# A helical minibinder against the sheet of a phosphopantetheinyl transferase

The face of a β-sheet poses an awkward problem for a helical binder: its side chains differ in height and polarity, and the helices must cover the greasy ones without leaving polar groups buried and unpaired. Here the strands belonged to a 4'-phosphopantetheinyl transferase domain-containing protein from Bacillaceae, and a 66-residue minibinder met them with its second and third helices.

Target sequence: MKVFGLGVDIVDRERVERLTCKGSITCFIEKWLSTDERKYLETTTNKVELFSIIFSIKEAFIKASSGHVKLKDIKKIRVVMSEGAYSVSYDDFLKNKHCWITTNVFPNYTISSVTIVII

Starting binder: VTEEDVEEAKAKLKASLSEADFIEVLNLLHQLIGEAVERGDPEKKREYVRQTVEAGRDYTEALAAQ

Folding the sequences together gives this model.
């Protein structure tokens, strides 16, 4: 087991609100989110918080990828919520790797850490 | 959450090497980062981010050494 990369990302609530075109999530959904991630947003009561979680995970994953995953490909990073935990997939990038994801939500920001290791 | 709480969690992690204890260390560091951001302390924010990255490396290296 060897460290591939590590990333930490902090997402400010005001930044997410500014990224929302005229207070609409629609602009983000088409640019930055997969279909499954959009479904998660439709079923939650706190859409800004859930978007902040997903976005911070994607940003931390890009950082942890050590240049192998670019921001322009952020929509291709799939964040999955299962059994109260988050996981990530990006093509076959993780097939020989393991990925730990930790996310914490505070009133004005969300913090995510991604640790990628080679098995 | 205090820096002492993080050190206690790190000691527990070093003994157990469990994923649950690793996640607890990360959770405590995230709380310290959040508090540093809220009070406008960029030096402590940067330090706690660095410690978060370091904890991931240390845990991975400890697992590899088993």
């Amino acid at each position: 087991m060897k460290v591939f990369g590590l990333g930490v990302d902090i997402v400010d609530r005001e930044r997410v609100e500014r990224l929302t075109c005229k207070g609409s999530i629609t602009c983000f959904i088409e640019k930055w989110l997969s279909t499954d991630e959009r479904k998660y947003l439709e079923t939650t009561t706190n859409k800004v918080e859930l978007f902040s979680i997903i976005f911070s995970i994607k940003e931390a994953f890009i950082k942890a990828s050590s240049g192998h995953v670019k921001l322009k490909d952020i929509k291709k990073i799939r964040v999955v919520m299962s059994e109260g935990a988050y996981s990530v997939s990006y093509d076959d990038f993780l097939k020989n790797k393991h990925c730990w994801i930790t996310t914490n939500v505070f009133p004005n920001y969300t913090i995510s850490s991604v640790t990628i290791v080679i098995i | 959450v205090t820096e002492e709480d993080v050190e206690e969690a790190k000691a527990k992690l070093k003994a157990s090497l469990s994923e649950a204890d690793f996640i607890e260390v990360l959770n405590l560091l995230h709380q310290l980062i959040g508090e540093a951001v809220e009070r406008g302390d960029p030096e402590k924010k940067r330090e706690y981010v660095r410690q978060t990255v370091e904890a991931g490396r240390d845990y991975t290296e400890a697992l590899a050494a088993q």

The structures and effects on binding were all computed rather than measured, and may be mistaken. At each step, a script made one or more swaps in the incumbent, the best binder up to that point.

## The target's N-terminus and polar patch

Step 1, T60→V, gave a predicted gain and was kept. Both side chains sat in helix 3 against the target's M1, K2, V3 and V117. Valine has nearly the shape of threonine, with a methyl in place of the hydroxyl, so it probably suited these largely nonpolar surroundings better.

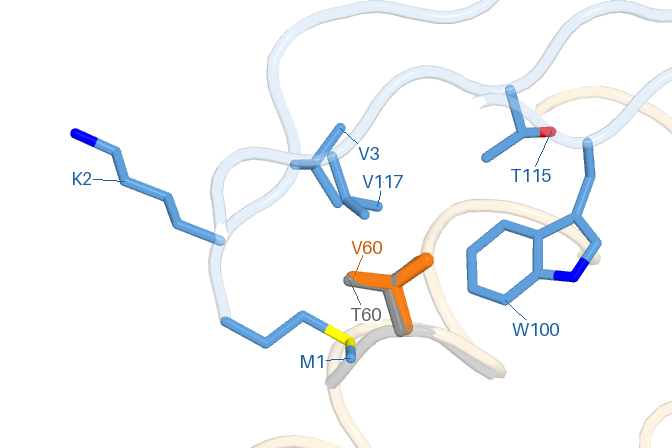
T60→V beside target M1, K2, V3 and V117, with the old side chain gray, the new one orange and target residues blue. The close-ups each come from a single predicted structure, whose polar contacts are dashed; the discussion ignores those that don't recur across predictions.

Step 2 added N27→S in helix 2, a predicted gain that also entered the incumbent. Serine hydrogen-bonded to target N104 just as asparagine had. The shorter side chain may have been cheaper to hold in place, but the contacts alone did not explain the difference.

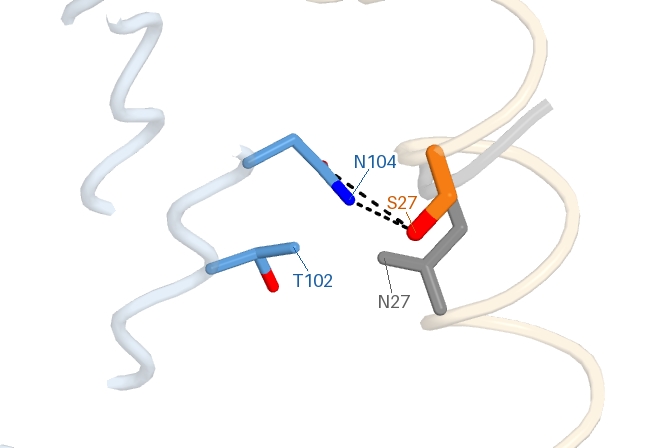
N27→S near target T102 and N104.

In step 3, H30→F/Y59→H produced a large predicted loss, and the binder could not be placed with confidence. Binder H30 had lain among target T102, N104, F106, I111 and S112, hydrogen-bonding to N104 and S113, whereas binder Y59 had only grazed target W100. Phenylalanine cannot supply those bonds, which made it the likelier culprit, although the swaps were not separated.

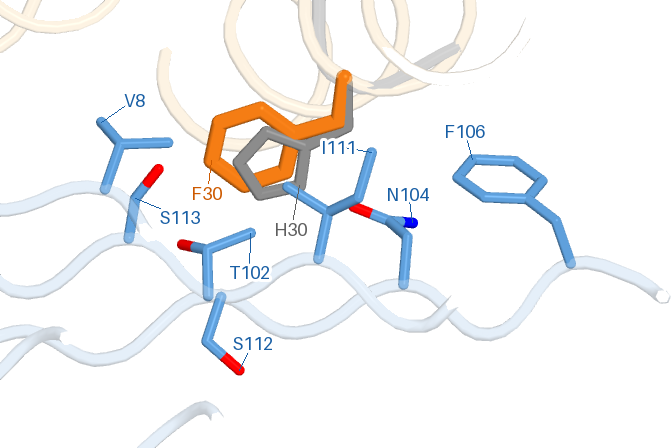
H30→F laid onto the earlier design's pose, among target T102, N104, F106, I111 and S113.

## The aromatic flanks

E38→F/T52→W, in step 4, brought a large predicted loss and left no reliable docking. Binder E38 had brushed target N108 and Y109, and binder T52 had rested on target V8. Tryptophan may have been too bulky for the space between helix 3 and the sheet, but replacing the charged glutamate could also have contributed.

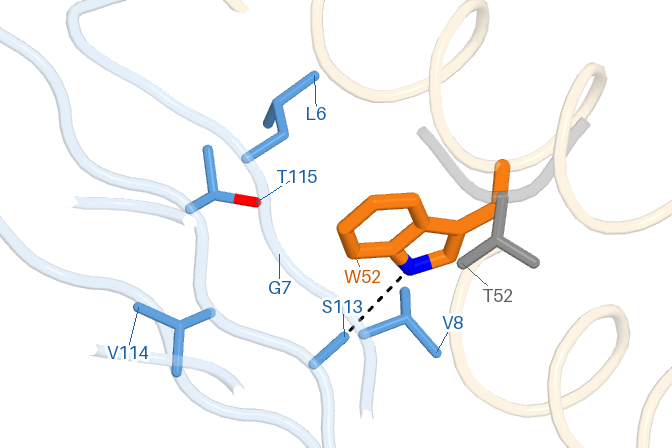
T52→W beside target L6, V8, S113 and T115.

Step 5, I23→Y, left the prediction essentially unchanged and was not retained. Isoleucine had hardly reached target T102, while tyrosine lay against both T102 and W100, and binder E19 acquired a hydrogen bond to that tryptophan. The extra contact did not translate into an advantage.

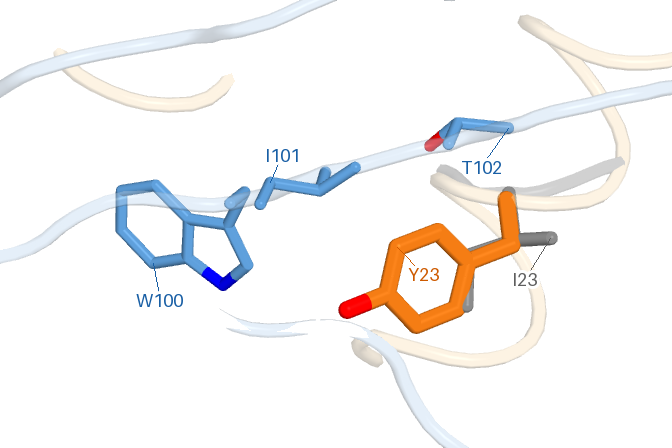
I23→Y next to target W100, I101 and T102.

With V37→L, step 6 yielded a predicted gain and a new incumbent. Valine in helix 2 had touched target Y109; leucine, a carbon longer, kept that contact and reached target I10 as well. The wider nonpolar coverage apparently outweighed the disappearance of the hydrogen bond from binder S27 to target N104.

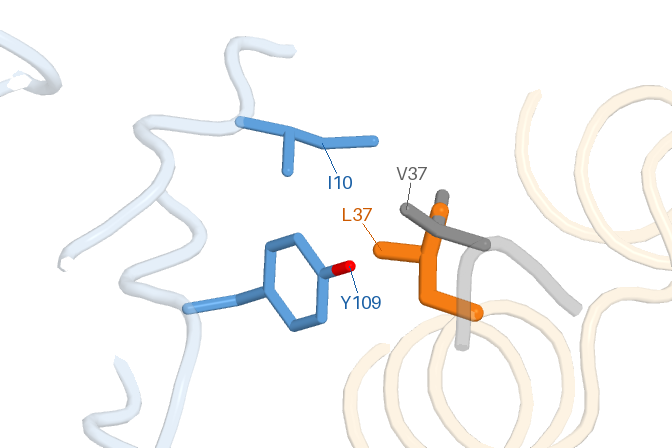
V37→L with target I10 and Y109.

Step 7 combined G34→V/G56→A for a predicted gain, and both swaps were carried forward. Binder G34 had scarcely met target I111, but valine nestled against F106, Y109 and I111. Position 56 remained in only glancing contact with target L6 and T115. Elsewhere, binder S27 recovered its bond to target N104, and binder H30 lost some packing against target S113. Filling the space at 34 was a plausible explanation, but alanine also stabilizes a helix relative to glycine, so neither swap could take sole credit.

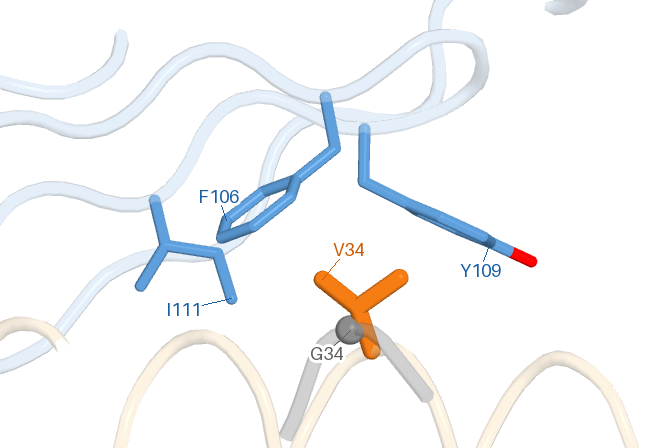
G34→V among target F106, Y109 and I111.

## The middle of the sheet

A large predicted loss followed L26→N in step 8. The helix 2 leucine had covered target T102, and with asparagine no dependable arrangement emerged. A shorter, polar side chain probably gave up useful packing while being harder to strip of water.

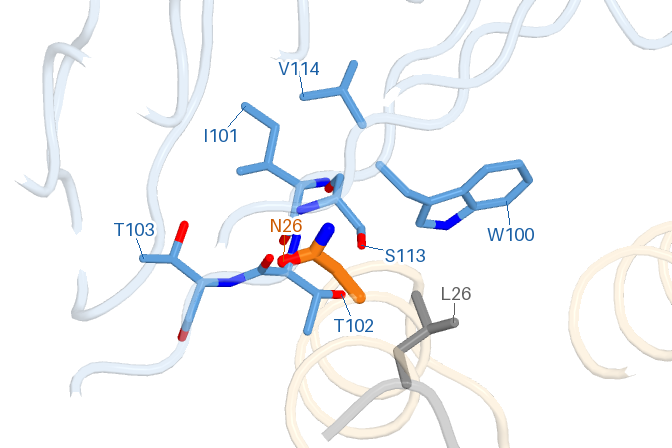
L26→N laid onto the earlier design's pose, near target W100, T102 and S113.

Step 9, L26→Q, was also a large predicted loss. Glutamine formed hydrogen bonds to the target backbone at W100 and S113 and lay against W100 and T115, but the T102 contact went, as did the bond from binder E19 to target W100. Together, the two amides suggested that this position needed leucine's nonpolar shape, for which new hydrogen bonds were no substitute.

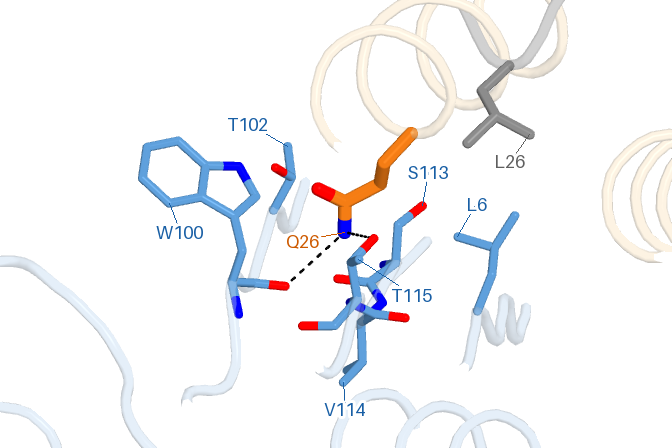
L26→Q with the old binder laid onto the new pose, near target W100, T102, S113 and T115.

## The strand beneath helix 3

V49→K/A64→L gave a predicted loss in step 10. Binder V49 had lightly touched target V8 and I10; lysine leaned on I10 but brought its positive charge close to the target's K63. Position 64 contacted target M1 with either side chain. Charge repulsion was a reasonable suspect, though the pair left the cause unresolved.

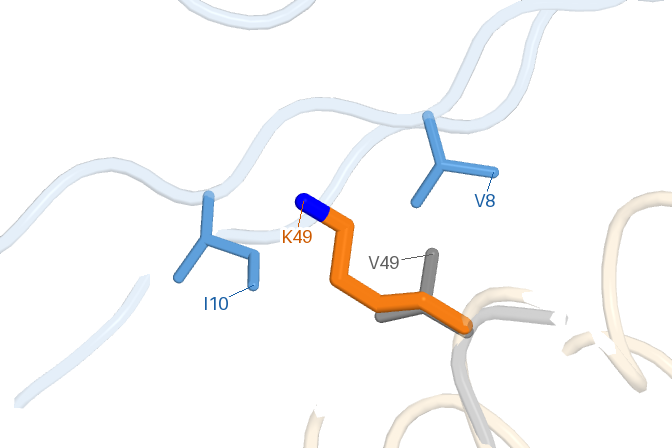
V49→K beside target V8 and I10.

Step 11 made R57→L, at a large predicted loss. Arginine had lain against target L6, so leucine might have seemed a natural partner, yet the variant had no trustworthy placement. Arginine's reach or its solvent-friendly tip may have mattered; the contact itself did not say which.

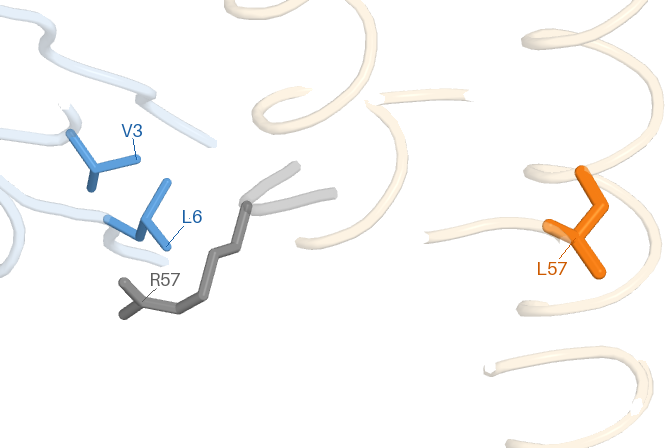
R57→L laid onto the earlier design's pose, beside target V3 and L6.

## The early turns of helix 2

E24→R, in step 12, resulted in a large predicted loss. Neither residue made a steady contact with the target, but the binder shifted: its E19 lost both packing and hydrogen bonding with target W100, and its V34 left target I111. The charge reversal may have acted through the binder's own electrostatics, since no direct contact accounted for it.

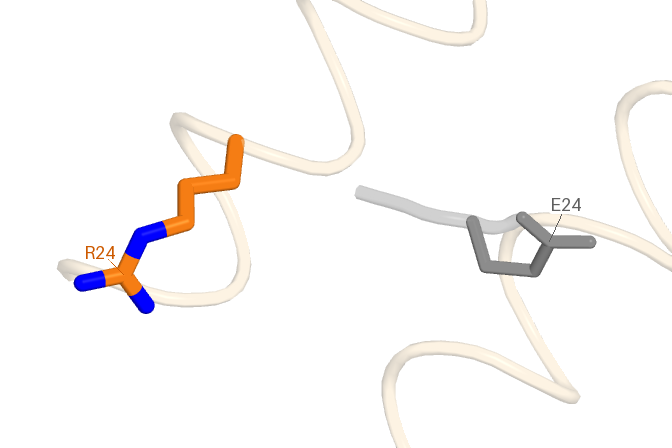
E24→R with the old binder laid onto the new pose and no target residue close enough to draw.

Step 13 tried I23→N and incurred a large predicted loss. Asparagine traded a marginal contact with target T102 for packing against W100. Meanwhile, that tryptophan lost its bond to binder E19 and its contact with binder F22, and binder V34 parted from target I111. Since tyrosine had been tolerated here, the trouble may have been asparagine's small polar side chain or its weak preference for helices.

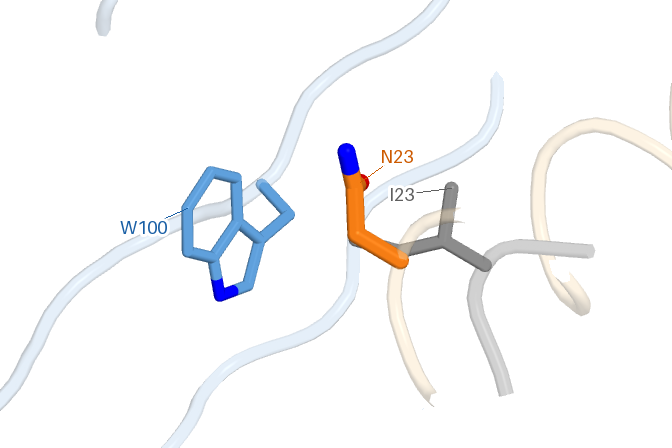
I23→N with the old binder laid onto the new pose, beside target W100.

## The polar patch and its nonpolar surroundings

In step 14, H30→L led to a large predicted loss. Leucine still touched target T102, N104 and I111, but could not reproduce histidine's hydrogen bonds to N104 and S113. Binder S27 also lost its bond to target N104, and binder I33 its contact with target I10, while binder E38 settled against target Y109. The polar patch was probably being covered without adequate partners.

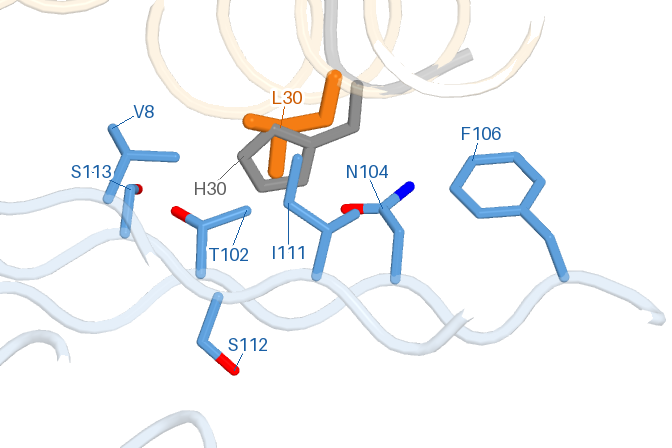
H30→L among target T102, N104, I111 and S113.

I33→R made step 15 a large predicted loss, with no convincing model of the complex. The helix 2 isoleucine had spanned target I10 and I111. Those hydrocarbon side chains offered nothing to compensate a charge, so arginine was probably costly to bury there.

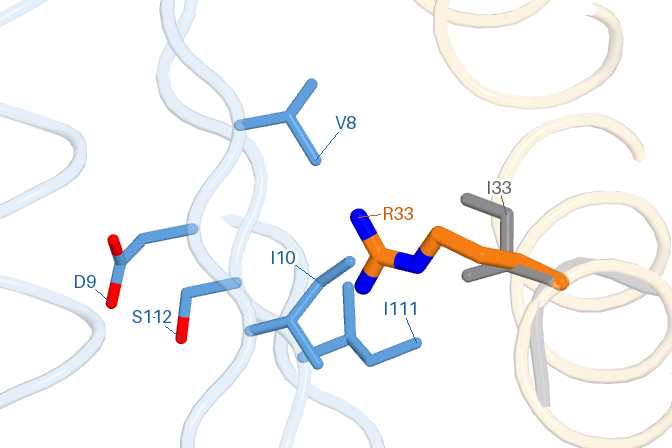
I33→R laid onto the earlier design's pose, near target V8, I10 and I111.

Step 16, V60→L, came out as a large predicted loss. Leucine retained target V3 and V117 and reached W100 and T115, but gave up M1, and the binder's Y59 and L63 both came off target W100. Given valine's earlier advantage over threonine, this helix 3 position seemed to favor a compact nonpolar residue, with a longer one crowding out its neighbors.

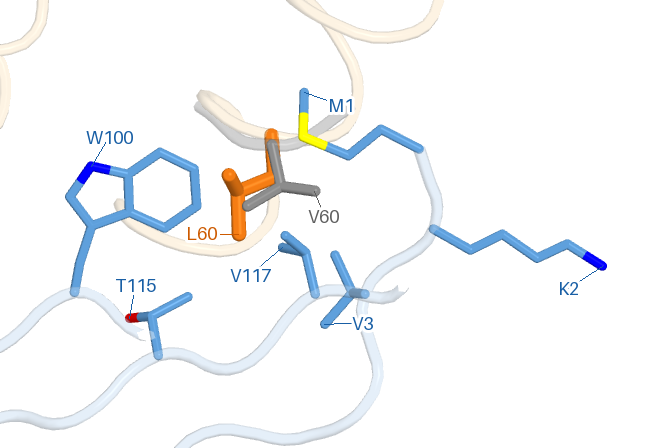
V60→L among target M1, V3, W100, T115 and V117.

For H30→M in step 17, the result was a large predicted loss. Methionine kept all of histidine's packing partners and added target S113, yet made none of its hydrogen bonds. Binder V49 gained contact with target V8, but target W100 lost its bond to binder E19 and its packing with binder F22 and Y59. As with leucine, occupying the space appeared to be insufficient.

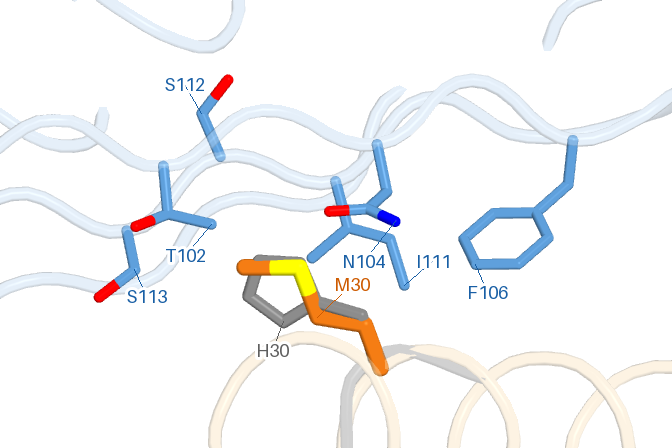
H30→M against target T102, N104, F106, I111, S112 and S113.

Step 18 paired I23→Y/S27→T, and the predicted loss was large. Binder I23 had only skimmed target T102, and binder S27 had bonded to target N104; the variant's position was too uncertain to assign contacts. Threonine's extra methyl might have disturbed that bond or the helix. However, tyrosine's neutral result had come in an earlier incumbent, so threonine could not be blamed alone.

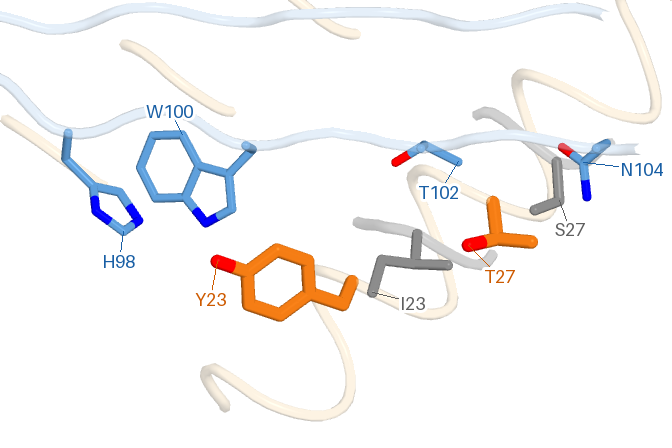
I23→Y/S27→T laid onto the earlier design's pose, near target H98, W100, T102 and N104.

H30→R/I33→V registered a large predicted loss in step 19. Arginine hydrogen-bonded to target N104 and S113 and also to T102, though it no longer touched S112. Valine kept target I111 but fell short of I10, and binder E19 and F22 lost their hold on target W100. Preserving the polar bonds was evidently not enough; arginine's size and charge, the shorter residue at 33, or both could have been responsible.

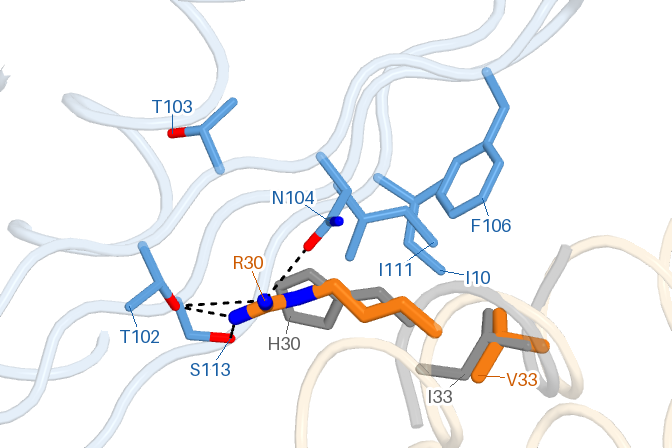
H30→R/I33→V beside target I10, T102, N104, I111 and S113.

## The whole interface

The best design was the incumbent from step 7, carrying N27→S/G34→V/V37→L/G56→A/T60→V. It represented a large predicted gain over the start, and its interface was modelled with confidence.

Final binder: VTEEDVEEAKAKLKASLSEADFIEVLSLLHQLIVEALERGDPEKKREYVRQTVEAARDYVEALAAQ

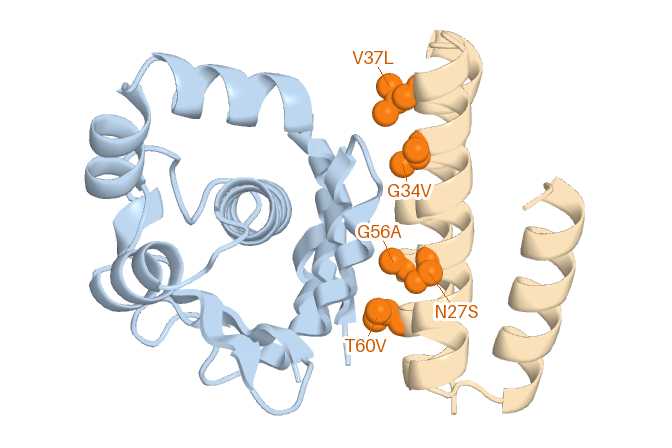
The whole final complex, with the target pale blue, the binder pale orange and side chains that differ from the start as orange spheres.

The predictions favored a precise polar center surrounded by well-sized nonpolar side chains. At the center, binder H30 combined packing with hydrogen bonds to target N104 and S113, supported by a small serine at 27. Around it, helix 2 did best with leucine at 26 over target T102, and with I33, V34 and L37 covering the target patch of I10, F106, Y109 and I111.

On helix 3, the favored arrangement put a compact valine at 60 against target M1, V3 and V117, kept binder R57 on target L6, and left binder T52 on target V8. The binder's E19, F22, Y59 and L63 gathered around target W100, and several predicted losses coincided with thinning of those contacts.

The predictions argued against replacing the histidine at 30, putting amides at 23 or 26 or a charge at 33, lengthening the side chain at 60, exchanging the arginine at 57 for leucine, and reversing the charge at 24. Paired swaps cast less certain doubt on bulk at 52 and a positive charge at 49. New contacts at one position generally did not pay when they came with the binder loosening around target W100.